# Supplementary Note: Side-Chain Changes in a Minibinder Against a Lactobacillus DUF4160 Protein

## The target surface and the starting design

The surface covered by the binder is mostly one face of a target helix, lined with aromatic and aliphatic side chains and edged with charged ones. A neighboring strand and short loops complete it. The target is a DUF4160 domain-containing protein from Lactobacillus, and the binder is an 89-residue minibinder. Every effect on binding reported here comes from a computed interface score, and the structures are likewise models; nothing was measured.

Target sequence: MPKLFMIGAFAIYFWSNESGEPVHVHVAPKRPSSHSVKFWITQDGQVVLANNNLHLSQHEINFLSRYISLQTKYICEKWKEQFGELTFYC

Starting binder sequence: SLSSSDLDEAIDKLFKLIQEMMKEGKASEEKISQIKEVLKDIQVKAKKDKKVNKEKKRMIKMMKSFVASVLKRQFGVDFDFSDLEEEEQ

Folding the sequences together gives this model.
């Protein structure tokens, strides 16, 4: 079950079967979906766009990135609770 | 009119105010009032701009949702939009 936040009309989540992957989150309207925006959480706590499969505007991407950057400590804590370790794409 | 740069400035102000409140551990009346002023300014400009597009409207809605969500989640505060205008449904 996906686990994190709602912000406006967007769900921010990661899947429960992401073991062994670098820390990341997905963003999708209303509920988790196979079509989503993906952001990496970096080792230094920044947020990097991995893909924009929803074709959100640059303003929407920038907003979401900044919102997620306020939550990176919490995201990593939840990731470690779920998967037992943290690895980072960059 | 409501430019993309107006939105960017308003978003910057909102994030700074929210981050300050998170750092202080409280939602002061002064910070809430400043947030209301930022949102009021944006909504007034949007209402006067007959050409504001759907993206800008979605951004304003997301800005309002951001404020309400963070204040409630972090501080247990219900944000009052009545000073700005009737809440959209």
């Amino acid at each position: 079950m996906p686990k994190l936040f709602m912000i406006g009309a967007f769900a921010i989540y990661f899947w429960s079967n992401e073991s062994g992957e670098p820390v990341h989150v997905h963003v999708a309207p209303k509920r988790p979906s196979s079509h989503s925006v993906k952001f990496w959480i970096t080792q230094d706590g920044q947020v990097v766009l991995a893909n924009n499969n929803l074709h959100l505007s640059q303003h929407e991407i920038n907003f979401l990135s900044r919102y997620i950057s306020l939550q990176t400590k919490y995201i990593c804590e939840k990731w470690k609770e779920q998967f037992g370790e943290l690895t980072f794409y960059c | 009119s409501l430019s993309s740069s107006d939105l960017d400035e308003a978003i910057d102000k909102l994030f700074k105010l929210i981050q300050e409140m998170m750092k202080e551990g409280k939602a002061s009346e002064e910070k809430i009032s400043q947030i209301k002023e930022v949102l009021k300014d944006i909504q007034v400009k949007a209402k006067k701009d007959k050409k504001v597009n759907k993206e800008k409207k979605r951004m304003i809605k997301m800005m309002k949702s951001f404020v309400a969500s963070v204040l409630k989640r972090q501080f247990g505060v219900d944000f009052d939009f009545s000073d700005l205008e009737e809440e959209e449904q």

In the starting model, helices 1 and 3 of the binder lay against the target. From helix 1, Ile11 and Phe15 packed against the target's Phe63, with Phe15 also reaching its Arg66, Tyr67 and Leu70. Asp8 hydrogen-bonded to target His59, and Asp12 formed a salt bridge with target Arg66. From helix 3, Met59, Met62 and Phe66 covered more of the area around target Phe63, Arg58 paired with target Glu60, Glu55 hydrogen-bonded to target Ser57, and Ser65 hydrogen-bonded to the backbone of target Gly8.

Each mutant below was compared with the working design, meaning the best design up to that point.

## Phe15Tyr

Computed affinity flag for the Phe15Tyr mutant: down. The change was not kept. On binder helix 1, Phe15 had packed on the target's Phe63, Arg66, Tyr67 and Leu70; Tyr15 kept only Arg66 and Leu70. The added hydroxyl probably suited this largely nonpolar contact poorly.

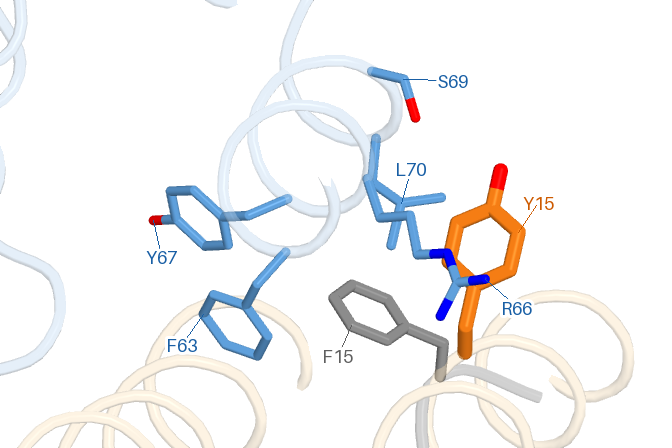
Close-up of Phe15Tyr near target Phe63, Arg66, Tyr67 and Leu70, with the old side chain gray, the new one orange and the target blue. Dashes in these pictures mark polar contacts in a single prediction; the text counts only contacts that most of the models share.

## Phe81Met

The interaction made by the Phe81Met mutant was predicted to keep the strength of the working design, which stayed as it was. Residue 81 sits in a binder loop and had no steady target contact as either Phe or Met. A swap this far from the interface would be expected to matter little.

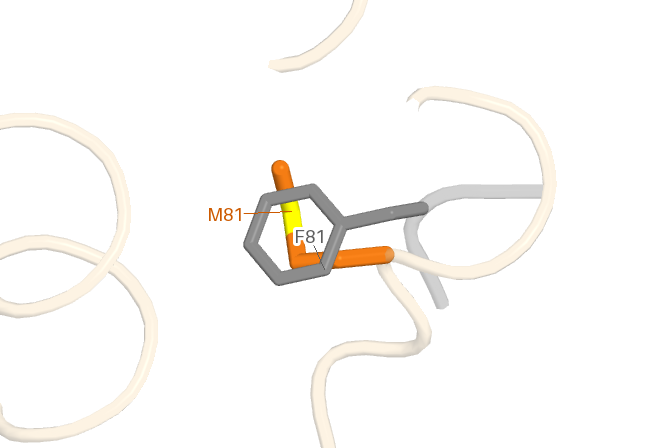
Close-up of Phe81Met, with no target residue close enough to be drawn.

## Asp12Glu, Glu55Asn and Phe66Met

Were the binder to take on these changes together, the predicted result would be no change in binding, and they were not adopted. On helix 1, Glu12 preserved the salt bridge to target Arg66, as expected from its matching charge. On helix 3, Asn55 lost the contact with target Ser57, while Met66 still packed on the target's Phe63 and Tyr67, giving up Leu70 and gaining Ile7. Any opposing effects could not be separated.

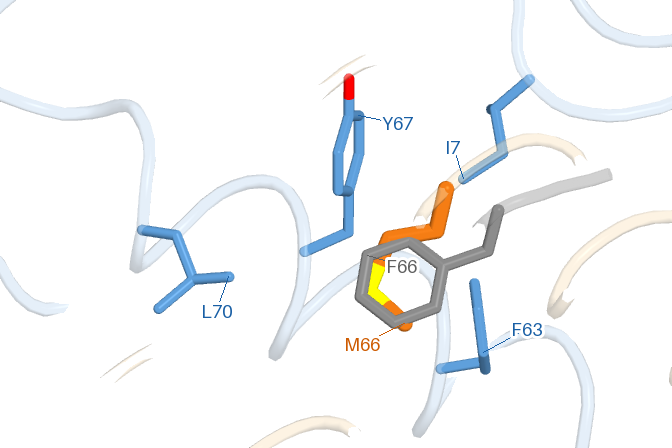
Close-up of Phe66Met near target Ile7, Phe63, Tyr67 and Leu70.

## Met22Arg, Glu55Met and Lys61Ala

Adding these changes to the binder was predicted to make binding tighter, and the triple mutant became the working design. The clearest difference was on helix 3: Glu55 had met only target Ser57, whereas Met55 packed on the target's Ser57, His59 and Glu60. Removing a negative charge near target Glu60 may have helped. Arg22 and Ala61 made only marginal contacts, with target Leu70 and Gly8 respectively. Since the changes arrived together, none can be credited alone.

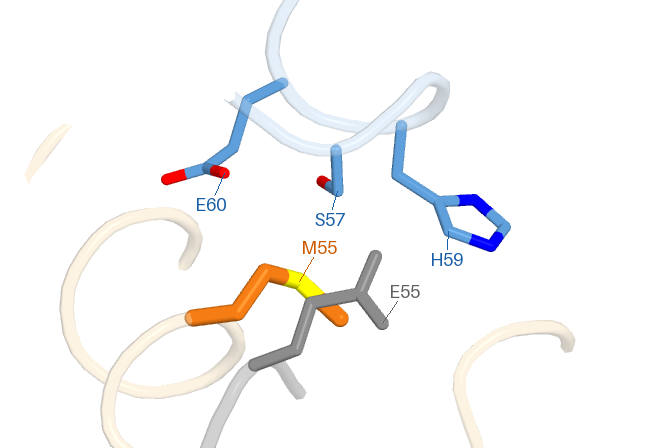
Close-up of Glu55Met near target Ser57, His59 and Glu60.

## Met62Thr

Applied to the working design, Met62Thr strongly disfavored binding in the prediction, and it was dropped. Met62, on helix 3, had packed on the target's Ile7, Phe10, Glu60, Phe63 and Leu64. With Thr62, the model no longer settled on a reliable placement of the binder. The shorter, more polar side chain probably could not fill this nonpolar site.

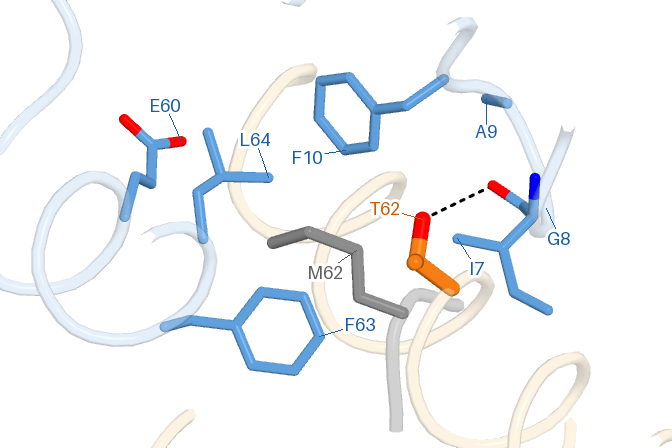
Close-up of Met62Thr near target Ile7, Phe10, Glu60, Phe63 and Leu64.

## Ser69Gln

Computed affinity flag for the Ser69Gln mutant: up. The change was carried forward. Ser69, on helix 3, had made only a glancing contact with target Tyr67. Gln69 hydrogen-bonded to that tyrosine and to the backbone of target Met6. The likely benefit is reach: the longer polar side chain could engage groups that serine scarcely met.

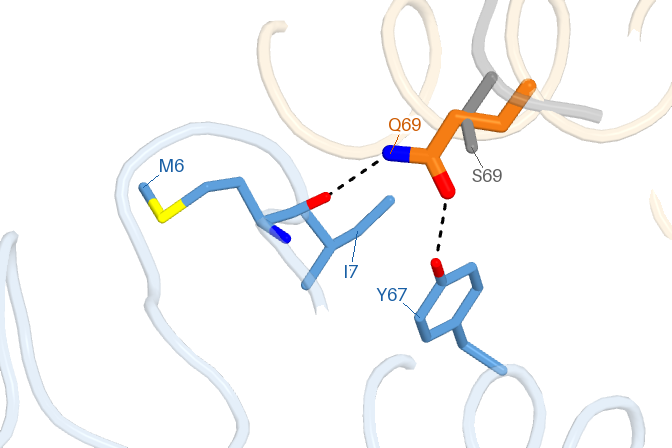
Close-up of Ser69Gln near target Met6, Ile7 and Tyr67.

## Asp12Leu, Met62Ala and Met63Ile

The interaction made by this triple mutant was predicted to lose a great deal of strength against the working design, which was retained. No dependable binding arrangement emerged, so the new side chains' contacts cannot be read. What was replaced is known: Asp12's salt bridge to target Arg66, Met62's broad nonpolar packing and Met63's slight contact with target Phe63. Loss of charge pairing and of side-chain bulk are both plausible causes, but they were not separated.

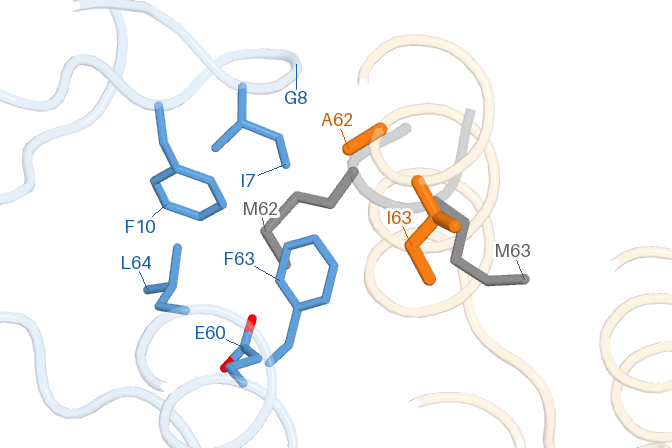
Close-up of Met62Ala and Met63Ile near target Ile7, Phe10, Glu60, Phe63 and Leu64.

## Arg22Leu, Ala61Leu and Phe66Asn

Were the binder to take on these changes, the predicted result would be a large loss of binding; they were rejected. The whole binder shifted on the target. On helix 3, Asn66 kept target Tyr67 and hydrogen-bonded to target Gln71, but lost Phe66's packing on target Phe63 and Leu70. On helix 1, Leu22 packed on target Leu70, while Ile11 and Phe15 lost target Phe63 and Asp8 lost its hydrogen bond to target His59. A polar side chain at 66 probably fits this aromatic patch badly, though the other changes may have contributed.

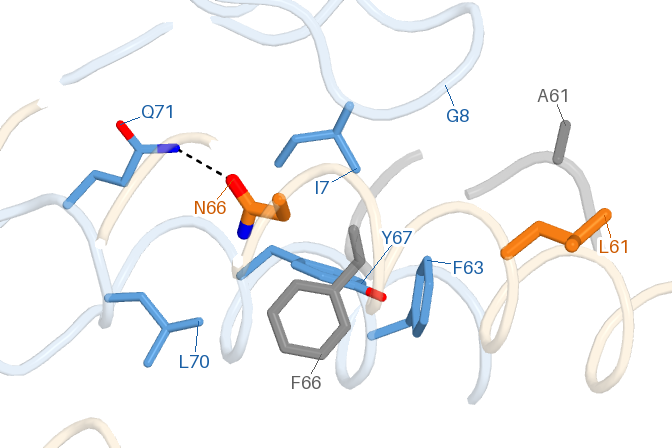
Close-up of Phe66Asn and Ala61Leu near target Gly8, Phe63, Tyr67, Leu70 and Gln71.

## Lys72Phe

Adding Lys72Phe to the binder was predicted to make binding no different, and the working design stood. Residue 72 is on helix 3 but had no steady target contact, either as Lys or as Phe. The large aromatic ring apparently found nothing on the target to pack against.

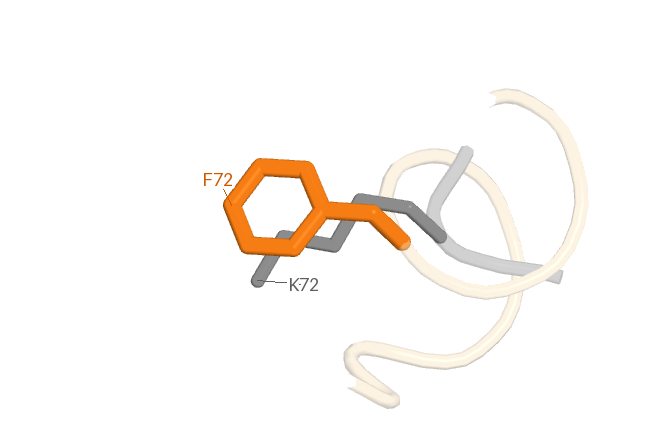
Close-up of Lys72Phe, with no target residue near enough to be drawn.

## Arg22Ile, Phe66Tyr and Arg73Ala

Applied to the working design, this combination was predicted to be binding-neutral and was not carried forward. Tyr66 kept Phe66's packing on the target's Phe63, Tyr67 and Leu70, plausibly because it preserved the aromatic ring. Ile22 and Ala73 gave up only the faint contacts that the arginines had made with target Leu70 and Phe5. Elsewhere, Ser4 gained a hydrogen bond to target His59, with no net predicted gain.

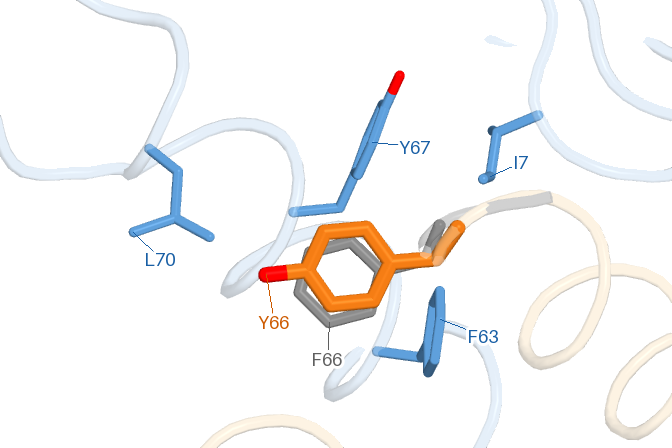
Close-up of Phe66Tyr near target Ile7, Phe63, Tyr67 and Leu70.

## Ile11Ala

Computed affinity flag for the Ile11Ala mutant: up. Ala11 entered the working design. On helix 1, Ile11 had packed on target Phe63, and the smaller Ala11 still did. Met59 and Met63, on helix 3, now packed on that phenylalanine too. Less bulk at 11 may have allowed a closer fit around the ring.

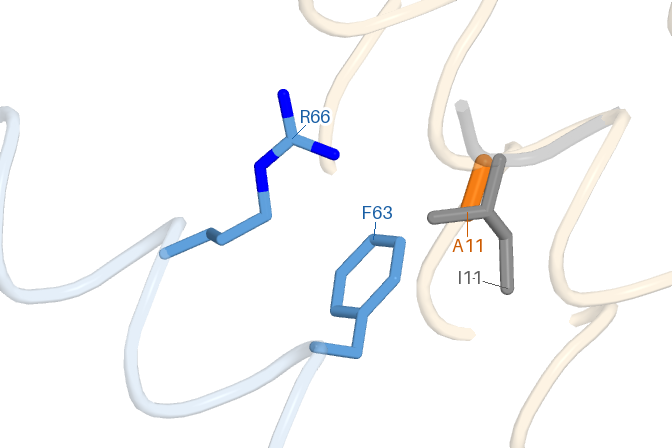
Close-up of Ile11Ala near target Phe63 and Arg66.

## Ser65Asp

The interaction made by the Ser65Asp mutant was predicted to keep the strength of the working design, which was left unchanged. Ser65, on helix 3, packed on target Ile7 and hydrogen-bonded to the backbone of target Gly8. Asp65 maintained both contacts and also packed on Gly8. Both side chains can form hydrogen bonds, which may explain the similar result.

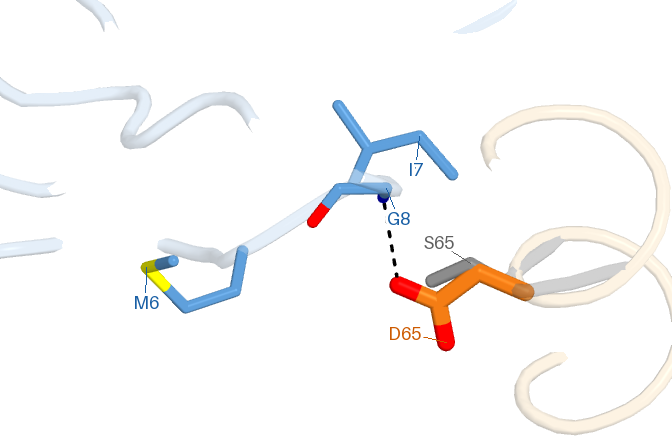
Close-up of Ser65Asp near target Met6, Ile7 and Gly8.

## Phe15Tyr, on the revised design

Were the binder to take on Phe15Tyr in this background, the predicted result would be a large loss of binding, and Phe15 was kept. As before, Tyr15 held on to the target's Arg66 and Leu70 but lost Phe63 and Tyr67. The same inference applies: a polar hydroxyl is probably unwelcome here.

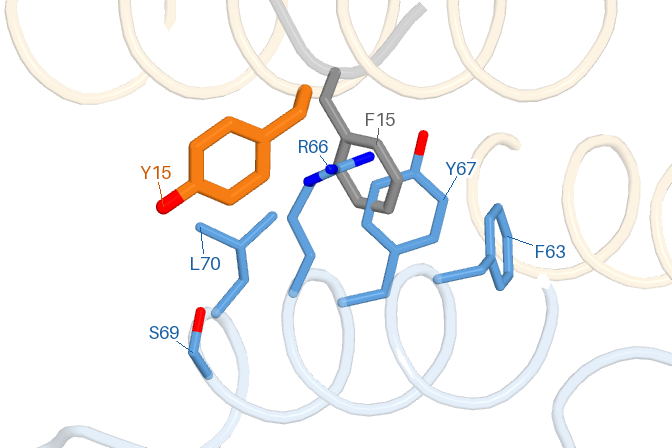
Close-up of Phe15Tyr in the revised design, near target Phe63, Arg66, Tyr67 and Leu70.

## Ser4Asn, Ile18Val and Ile42Val

Adding these changes was predicted to make binding no different, and none was adopted. On helix 1, Asn4 packed on target His59 just as Ser4 had. Positions 18, on helix 1, and 42, on helix 2, had no steady target contact before or after. The substitutions were modest in size, in keeping with the small effect.

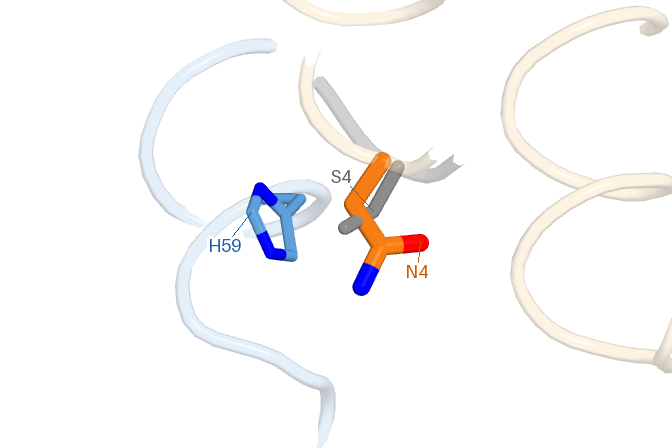
Close-up of Ser4Asn near target His59.

## Ala11Leu

Applied to the working design, Ala11Leu was predicted to disfavor binding, so Ala11 remained. Leu11 still packed on target Phe63, but nearby Phe15 lost its packing on target Phe63 and Tyr67, and Asp8 lost its packing on target His59. The extra bulk probably crowded its neighbors.

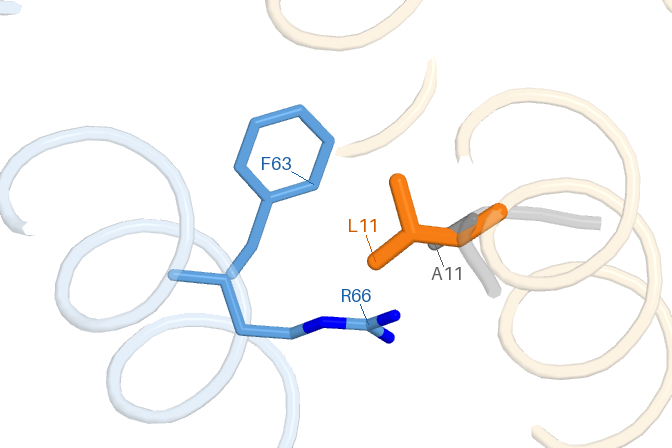
Close-up of Ala11Leu near target Phe63 and Arg66.

## Ser65Asp, Val77Ile and Asp83Ser

Computed affinity flag for this triple mutant: flat. The working design was unchanged. Asp65 again kept the hydrogen bond to the backbone of target Gly8 and the packing on target Ile7, while also packing on Gly8. Residues 77 and 83, both in binder loops, had no steady target contact in either form, so little effect would be expected from them.

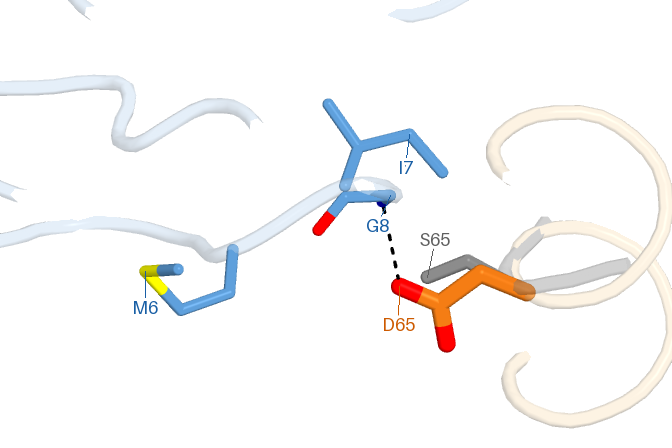
Close-up of Ser65Asp, from the mutant with Val77Ile and Asp83Ser, near target Met6, Ile7 and Gly8.

## Met55Arg, Met63Val and Ser65Val

The interaction made by this triple mutant was predicted to lose much of its strength against the working design, and the changes were discarded. All were on helix 3. Arg55 packed on target Ser57 instead of His59 and Glu60. Val65 packed on target Ile7 and Gly8 but, lacking a polar side-chain group, could not keep the hydrogen bond to Gly8. Val63 still packed on target Phe63. The separate contributions remain unknown.

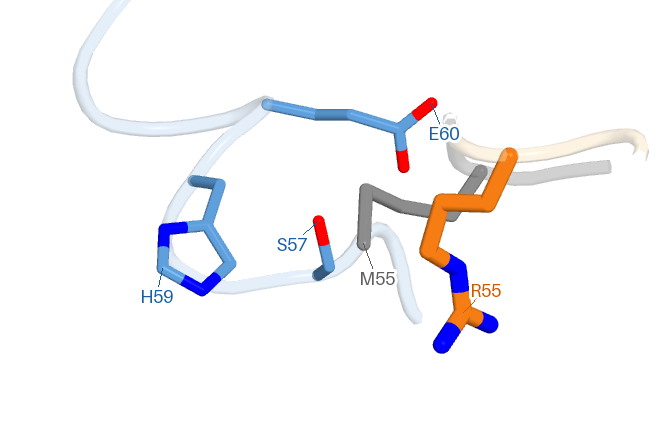
Close-up of Met55Arg near target Ser57, His59 and Glu60.

## Asp8Glu, Phe15Ala and Gln19Asn

Were the binder to take on these helix 1 changes, the predicted result would be a large loss of binding; they were not kept. The model gave no trustworthy placement, so the new contacts cannot be interpreted. The working design had relied on Asp8 at target His59 and Phe15 across target Phe63, Arg66, Tyr67 and Leu70, with Gln19 only grazing Leu70. Losing the Phe15 ring is a plausible contributor, but the combination does not prove it.

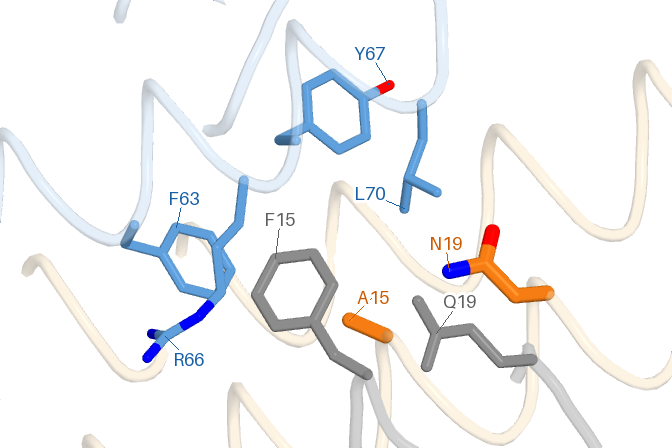
Close-up of Phe15Ala and Gln19Asn near target Phe63, Arg66, Tyr67 and Leu70.

## The final design

The best design overall carried Ile11Ala, Met22Arg, Glu55Met, Lys61Ala and Ser69Gln. It was predicted to bind far more strongly than the starting design, with a confidently modeled interface.

Final binder sequence: SLSSSDLDEAADKLFKLIQEMRKEGKASEEKISQIKEVLKDIQVKAKKDKKVNKMKKRMIAMMKSFVAQVLKRQFGVDFDFSDLEEEEQ

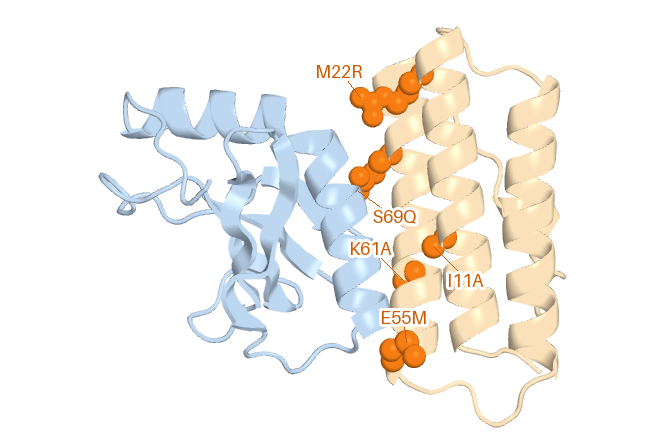
The final complex, with the target pale blue, the binder pale orange and the side chains that differ from the start shown as orange spheres.

## What this target wants from a binder

The predictions favor a nonpolar core built around target Phe63. Position 15 wants Phe: Tyr was unfavorable in both backgrounds. Position 62 wants a long nonpolar side chain such as Met, since Thr alone was highly disruptive. Position 11 favors the small Ala over Ile or Leu. Position 66 appears to accept Phe, Tyr or Met, while Asn appeared only in a poor combination.

Around that core, polar groups need partners. Gln69 is well supported, having been tested alone, with hydrogen bonds to target Tyr67 and the Met6 backbone. Ser or Asp at 65 can serve the Gly8 backbone. An acid at 12 can pair with target Arg66, and Arg58 pairs with target Glu60, although position 58 was never varied. Met55 is promising beside target His59 and Glu60, but its benefit was never isolated.

The predictions advise against polar substitutions in the core, extra bulk at 11 and the loss of long side chains where they fill the surface. Changes at 72 and 81, away from the target, offered no predicted gain.